User: A lone phenylalanine sits among the leucines, tyrosines and charged side chains of a largely helical site on kinesin light chain from Rotaria. What does this site want from a minibinder?

Target: MLKLGEFHQAEDIFGTQLNFENEKTWCSQAHLNHQLGYVYSHKGDYTTALSHYKKALEMEQNYVAEDDSSLATTYKNIAGVHHSMGKYSSALSFYRKALHADHPLLDTTYNNLGSVHSSMGDYVAALDFYKTTFTMREKSLLPNHPDFGTINNNIGTAYSSLGDDRTALSYY

Starting binder: SPKSLEEYVEEVSKAGKSDDPKERRSIAYLVLELVNVIDKLIEDGKITPELVEKLLKEYKDSPEVRAFLTLVDLFLQQ

Folding the sequences together gives this model.
Amino acid sequence: MLKLGEFHQAEDIFGTQLNFENEKTWCSQAHLNHQLGYVYSHKGDYTTALSHYKKALEMEQNYVAEDDSSLATTYKNIAGVHHSMGKYSSALSFYRKALHADHPLLDTTYNNLGSVHSSMGDYVAALDFYKTTFTMREKSLLPNHPDFGTINNNIGTAYSSLGDDRTALSYY
Amino acid sequence: SPKSLEEYVEEVSKAGKSDDPKERRSIAYLVLELVNVIDKLIEDGKITPELVEKLLKEYKDSPEVRAFLTLVDLFLQQ
Repeated sequence: MLKLGEFHQAEDIFGTQLNFENEKTWCSQAHLNHQLGYVYSHKGDYTTALSHYKKALEMEQNYVAEDDSSLATTYKNIAGVHHSMGKYSSALSFYRKALHADHPLLDTTYNNLGSVHSSMGDYVAALDFYKTTFTMREKSLLPNHPDFGTINNNIGTAYSSLGDDRTALSYY
Repeated sequence: SPKSLEEYVEEVSKAGKSDDPKERRSIAYLVLELVNVIDKLIEDGKITPELVEKLLKEYKDSPEVRAFLTLVDLFLQQ
């Protein structure tokens, strides 16, 4: 995980590279804008992050099919920024668009849908998405993979938020 | 011919209850398959809010089906 100072260094590097890539290819520009969106999102500058992600999305839409995995990744990242801004309806809309782009991150998108519903206070829906994420991951990961710990923690948090602390403890 | 929403939901329910890990992972493939045809099924009137509500009642004990149908609702709201 990058610290704040590391994000400023990354911002300078990618910004300089983006200027060079403006003279080369649209695909390179889309990639650099995507990276800048990621950097600004982690700095908490959500407006700037969205600006870069939307530029990347426009470029990708001109060069790839609607079901391309790069679009799914970009839609997922845009949804994450909206979630961080408390714009839950927008976050859900972009996660829906990520699902239209066929890609192998479906279990991650389900987990993120659970997190948006949790932030909205809909802990039943959150729990449903988290349990389905667990079902999708159950044999695709090695024992002790961090994603098992993460999804179990999410399930426990949902149960605790519903007031079922006994069940929550069984997932921690 | 394409599967109906009812058929998708039944397969998701069976997959969620299965002890076979391969069957449980099929939920991801069922979701991906539905997403590819869901806009047409909605346009043709084969997926409606009333059908989703009916299926939620029928499969109320399956968190996998409830998540699946919550997802379908997102597409209905577009």

Expert: Every structure and binding effect discussed here is computed, not measured. Two binder helices supply most of the starting interface. Helix 2 lies against the target's Leu99, His100, Leu106 and Tyr110, while helix 4 covers Arg96, Asp128 and that phenylalanine, Phe129. Each candidate is built on and compared with the baseline, the best design so far.

User: What does P63H do in helix 4?

Expert: It is predicted to bind more weakly. The binder's Pro63 rests against the target's Asp128 and Lys131. With histidine there is no reliable bound arrangement, so the contacts cannot show why.

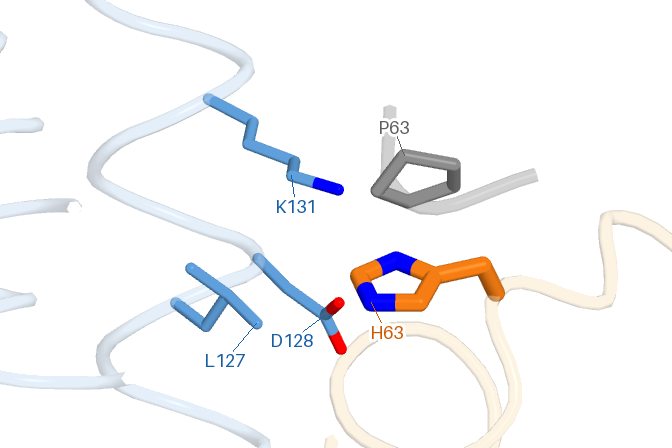
P63H overlaid on the earlier pose, with the old side chain gray, the new one orange, and target residues Leu127, Asp128 and Lys131 blue. Throughout, dashed lines are the polar contacts of just the one model drawn; the text goes by what most predictions agree on, which may be fewer bonds.

User: And D39L, in helix 2?

Expert: The mutation is computed to be unfavorable. The binder's Asp39 hydrogen-bonds to the target's His100, which a leucine side chain cannot do. That may be the cost, although this candidate's placement is uncertain.

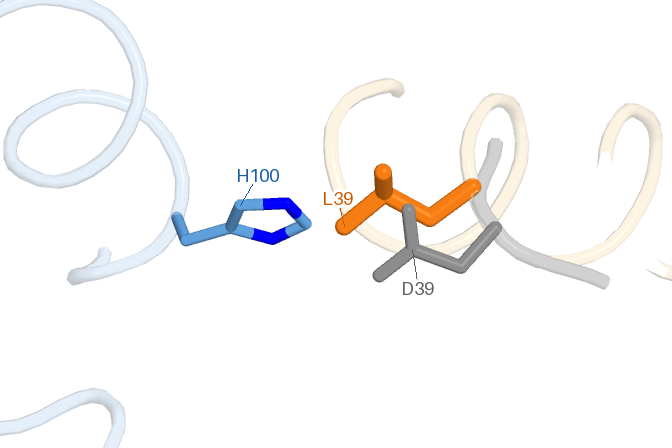
D39L superimposed on the earlier pose, beside the target's His100.

User: How does E64V fare?

Expert: It underperforms in silico. Glu64, on binder helix 4, touches the target's Thr132 and hydrogen-bonds to Thr135. No dependable complex emerges, but valine lacks that bonding ability and suits helices less well, and either could matter.

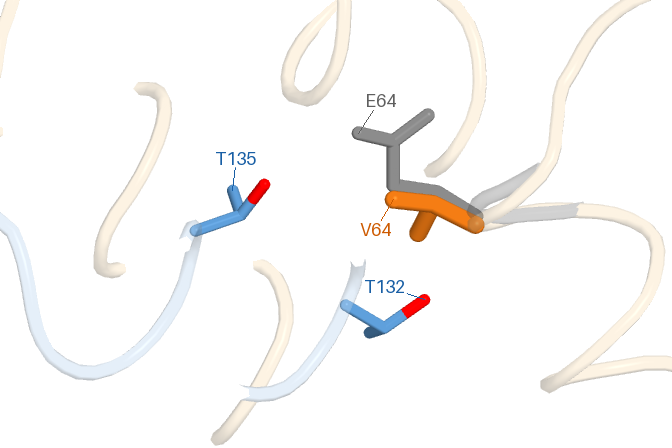
E64V laid onto the earlier pose, with target residues Thr132 and Thr135.

User: What about L32R, in helix 2?

Expert: This candidate is predicted to bind far more tightly and becomes the baseline. The binder's Leu32 leans on the target's Leu106, whereas arginine hydrogen-bonds to the target backbone at Leu99 and Asp102 and lies against His103. Binder Arg25 also gains a hydrogen bond to the backbone of target Glu138. Arginine plausibly suits this spot because a target helix gives way to a loop, leaving carbonyl groups open to a long hydrogen-bond donor.

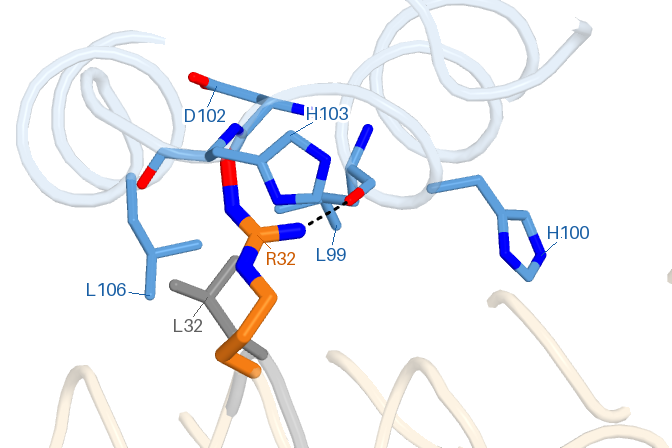
L32R among the target's Leu99, His100, Asp102, His103 and Leu106.

User: What comes of R24H+D39H+L71F+F75D?

Expert: The set is predicted to be severely damaging. Binder residue 24 loses its salt bridge to the target's Glu138, and His39 makes no lasting contact. Phe71 reaches the target's Leu113 and Phe129 but leaves Tyr110. Asp75 pairs with the target's Arg96, giving up an aromatic ring's packing across Arg96, Leu99 and His100. Other contacts vanish too, and no single mutation can be blamed.

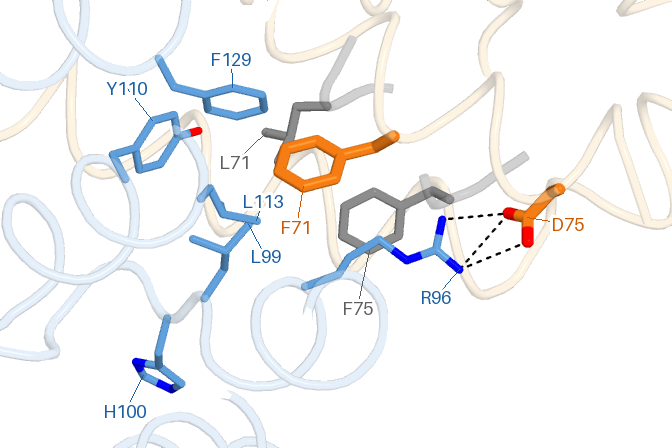
L71F+F75D with target residues including Arg96, Leu99, Tyr110 and Phe129.

User: And A28E, in helix 2?

Expert: It is predicted to be tolerated, with about the same binding, so the baseline stays. Binder residue 28 shifts from the target's Met136 to Leu106, which binder Arg32 now also touches, while Arg25 loses its hydrogen bond. These changes may simply cancel.

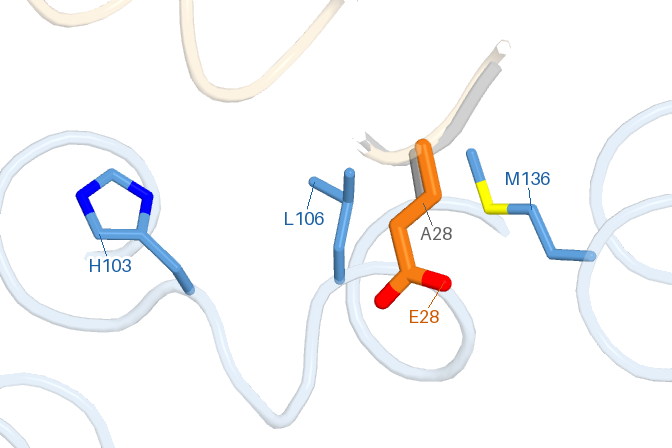
A28E near the target's His103, Leu106 and Met136.

User: How about P21T+R24I+D39E+A67L?

Expert: A much weaker binder is expected, with no trustworthy placement. The set removes binder Arg24, the salt-bridge partner of the target's Glu138, and enlarges Ala67, which fits against the target's Asp128 and Phe129. Crowding there is plausible, but its effect is not isolated.

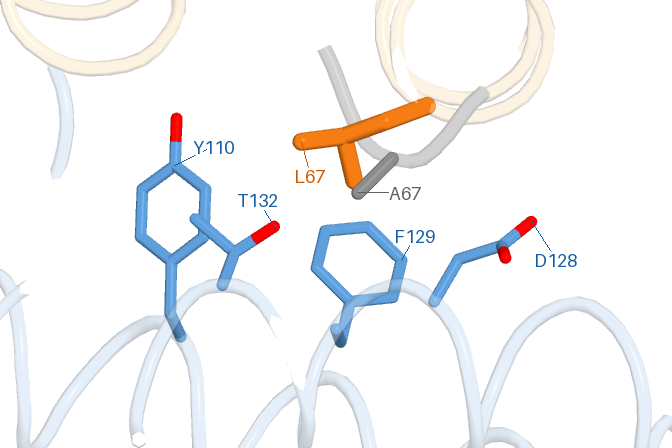
A67L facing target residues Tyr110, Asp128, Phe129 and Thr132.

User: What happens with R66E, in helix 4?

Expert: It is computed to be highly unfavorable. The binder's Arg66 forms a salt bridge with the target's Asp128. The new geometry is unresolved, but glutamate would probably turn that attraction into repulsion.

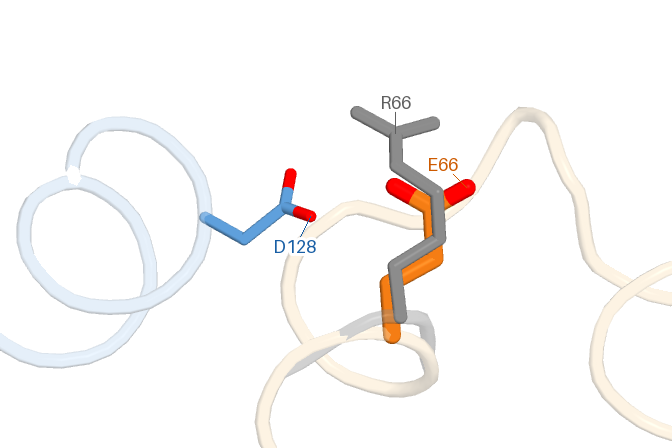
R66E next to the target's Asp128.

User: And P21G, in the loop before helix 2?

Expert: It outperforms the baseline in silico and is carried forward with L32R. Neither proline nor glycine keeps a contact with the target here. However, binder Ile27 gains packing against the target's Thr132 and Met136, Ala28 moves from the target's Met136 to Leu106, and Arg25 loses its hydrogen bond. A more flexible loop may let helix 2 settle differently.

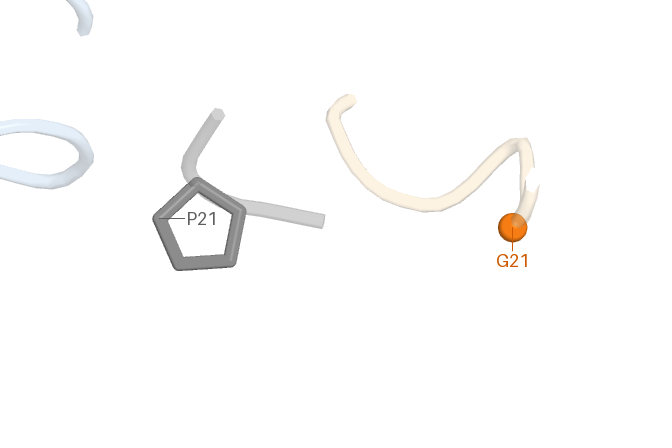
P21G with the old binder laid onto the new pose and no target residue near enough to draw.

User: What does L71Y do in helix 4?

Expert: Binding is predicted to be far weaker. The binder's Leu71 nestles against the target's Leu99 and Tyr110. Tyrosine yields no credible complex, perhaps because its rigid ring and polar hydroxyl fit poorly on this hydrophobic patch.

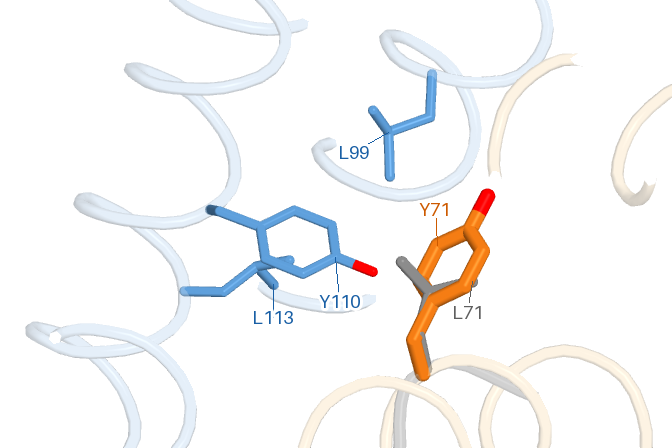
L71Y with the target's Leu99, Tyr110 and Leu113.

User: What about V31I+A67V+L71F+L74V?

Expert: This candidate underperforms badly in silico, and its position on the target is unclear. In the baseline, Val31 meets the target's Leu106 and Tyr110, Ala67 its Asp128 and Phe129, Leu71 its Leu99 and Tyr110, and Leu74 its Leu92 and Arg96. All the replacements are hydrophobic, which suggests that shape matters as well, though their effects cannot be separated.

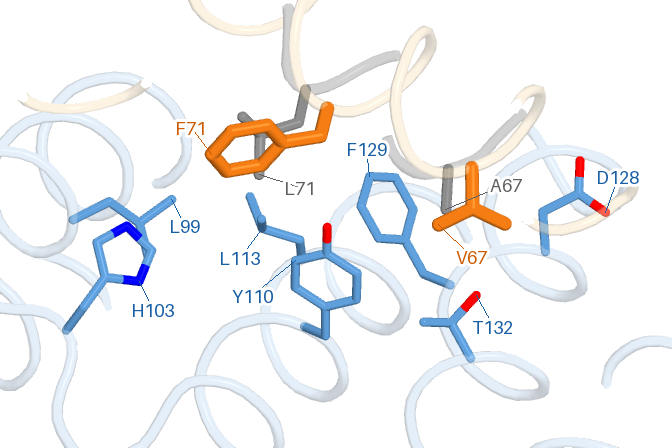
A67V+L71F amid target residues including Leu99, Tyr110, Asp128 and Phe129.

User: How does P63H do on the present baseline?

Expert: It is expected to be a far weaker binder. Pro63 still sits against the target's Asp128 and Lys131, and the histidine version again cannot be placed reliably, leaving the cause open.

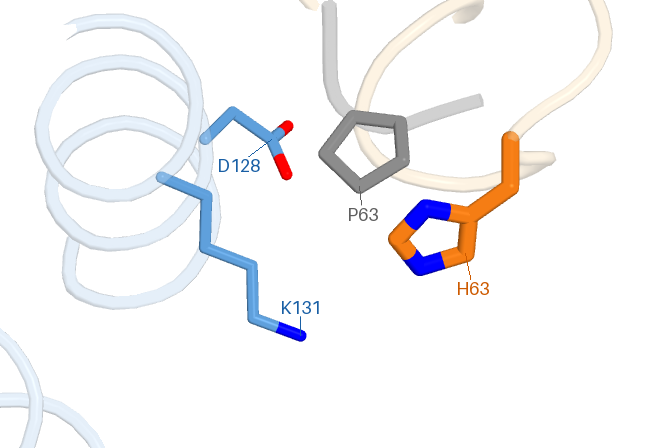
P63H overlaid on the earlier pose, beside the target's Asp128 and Lys131.

User: And R32L?

Expert: The reversal is predicted to be very damaging. In this baseline, binder Arg32 hydrogen-bonds to the target backbone at His103 and Pro104. Leucine only grazes His103, and binder Leu74 also loses contact with the target's Arg96. This supports the idea that the target loop favors a long polar side chain.

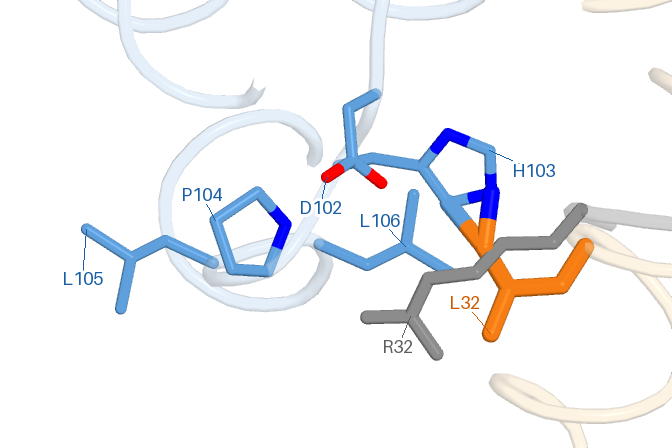
R32L along the target stretch from Asp102 to Leu106.

User: What comes of E10K+A28E+V37N+P63H?

Expert: The combination is predicted to bind more tightly, and all four mutations join the baseline. Binder His63 keeps proline's contacts with the target's Asp128 and Lys131, adds Leu127, and hydrogen-bonds to Asp128. Glu28 spans the target's Leu106 and Met136, where alanine reaches only Leu106. Binder positions 10, in helix 1, and 37, in helix 2, have no persistent target contact before or after.

Alone, on earlier baselines, P63H is computed to be unfavorable and A28E neutral. The gain therefore seems to depend on context, and no single mutation earns the credit.

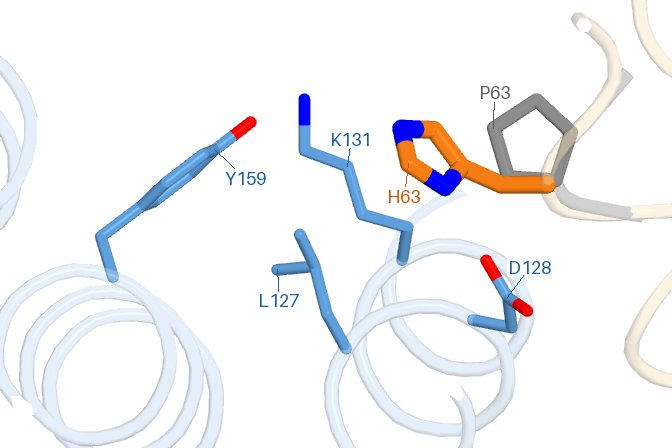
P63H with target residues Leu127, Asp128, Lys131 and Tyr159.

User: How about G21P+E28A+R32L+H63P?

Expert: Together they are computed to be strongly unfavorable. The binder loses Arg32's salt bridge to the target's Asp102, His63's hydrogen bond to Asp128, and Ile27's contact with Thr132. Regained contacts, including binder Arg24's salt bridge to target Glu138, apparently do not compensate. The result agrees with R32L alone, but the other reversals may contribute.

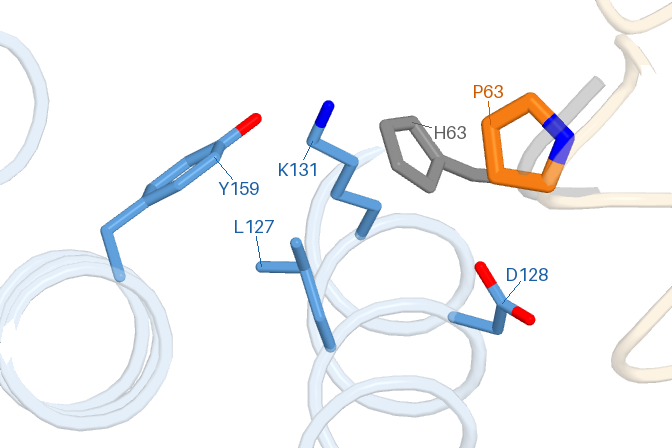
H63P near the target's Leu127, Asp128, Lys131 and Tyr159.

User: And R25Y+R32T+V35G+R66Y?

Expert: This candidate is predicted to bind much more weakly, without a well-defined complex. It removes binder Arg32 and Arg66, which pair with the target's Asp102 and Asp128, and Val35, which touches the target's His100. Arg25 has no stable contact to lose. The missing salt bridges are a likely cause, and glycine may also loosen helix 2.

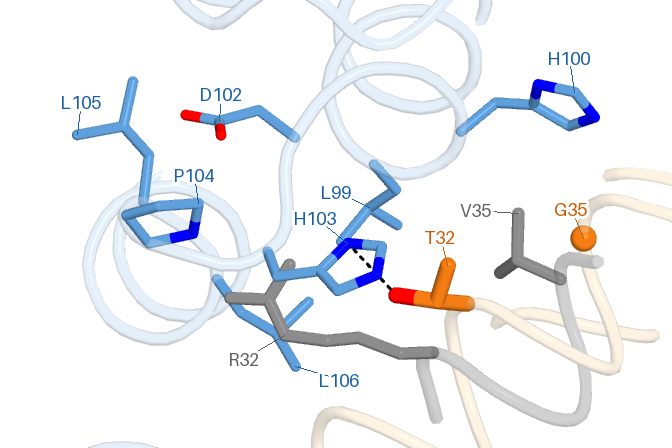
R32T+V35G beside target residues including Leu99, His100, Asp102 and His103.

User: Which design is best overall?

Expert: The one carrying E10K+P21G+A28E+L32R+V37N+P63H. It is expected to be a far stronger binder than the starting design, and its interface is modelled with confidence.

Final binder: SPKSLEEYVKEVSKAGKSDDGKERRSIEYLVRELVNNIDKLIEDGKITPELVEKLLKEYKDSHEVRAFLTLVDLFLQQ

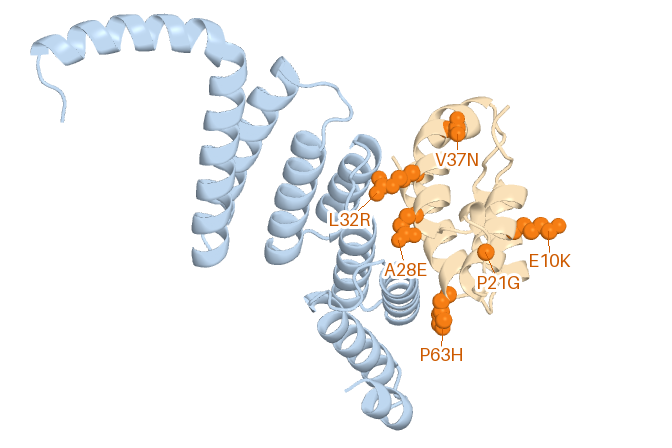
The whole final complex, with the target pale blue, the binder pale orange, and side chains that differ from the start as orange spheres.

User: So what does this target want from a binder?

Expert: The predictions favor a closely fitted hydrophobic center. Binder Val31 and Leu71 cover the target's Leu99, Leu106 and Tyr110. Small Ala67 and Thr70 lie over its Phe129, while Val35, Leu74 and Phe75 meet the target helix running from Leu92 to His100.

Around that center, they favor specific polar partners. The clearest is arginine at binder position 32, reaching the target loop around Asp102. Binder Arg66 supplies a positive charge for the target's Asp128, and Glu64 a hydrogen-bond acceptor for its Thr135. Glycine at binder position 21 appears to help indirectly, while His63 and Glu28 are favored only within the combination that includes Lys10 and Asn37.

The predictions argue against leucine at binder positions 32 or 39, valine at 64, glutamate at 66, tyrosine at 71, and histidine introduced alone at 63. Larger side chains at 67 and phenylalanine at 71 also look risky, though that evidence comes only from combined mutations.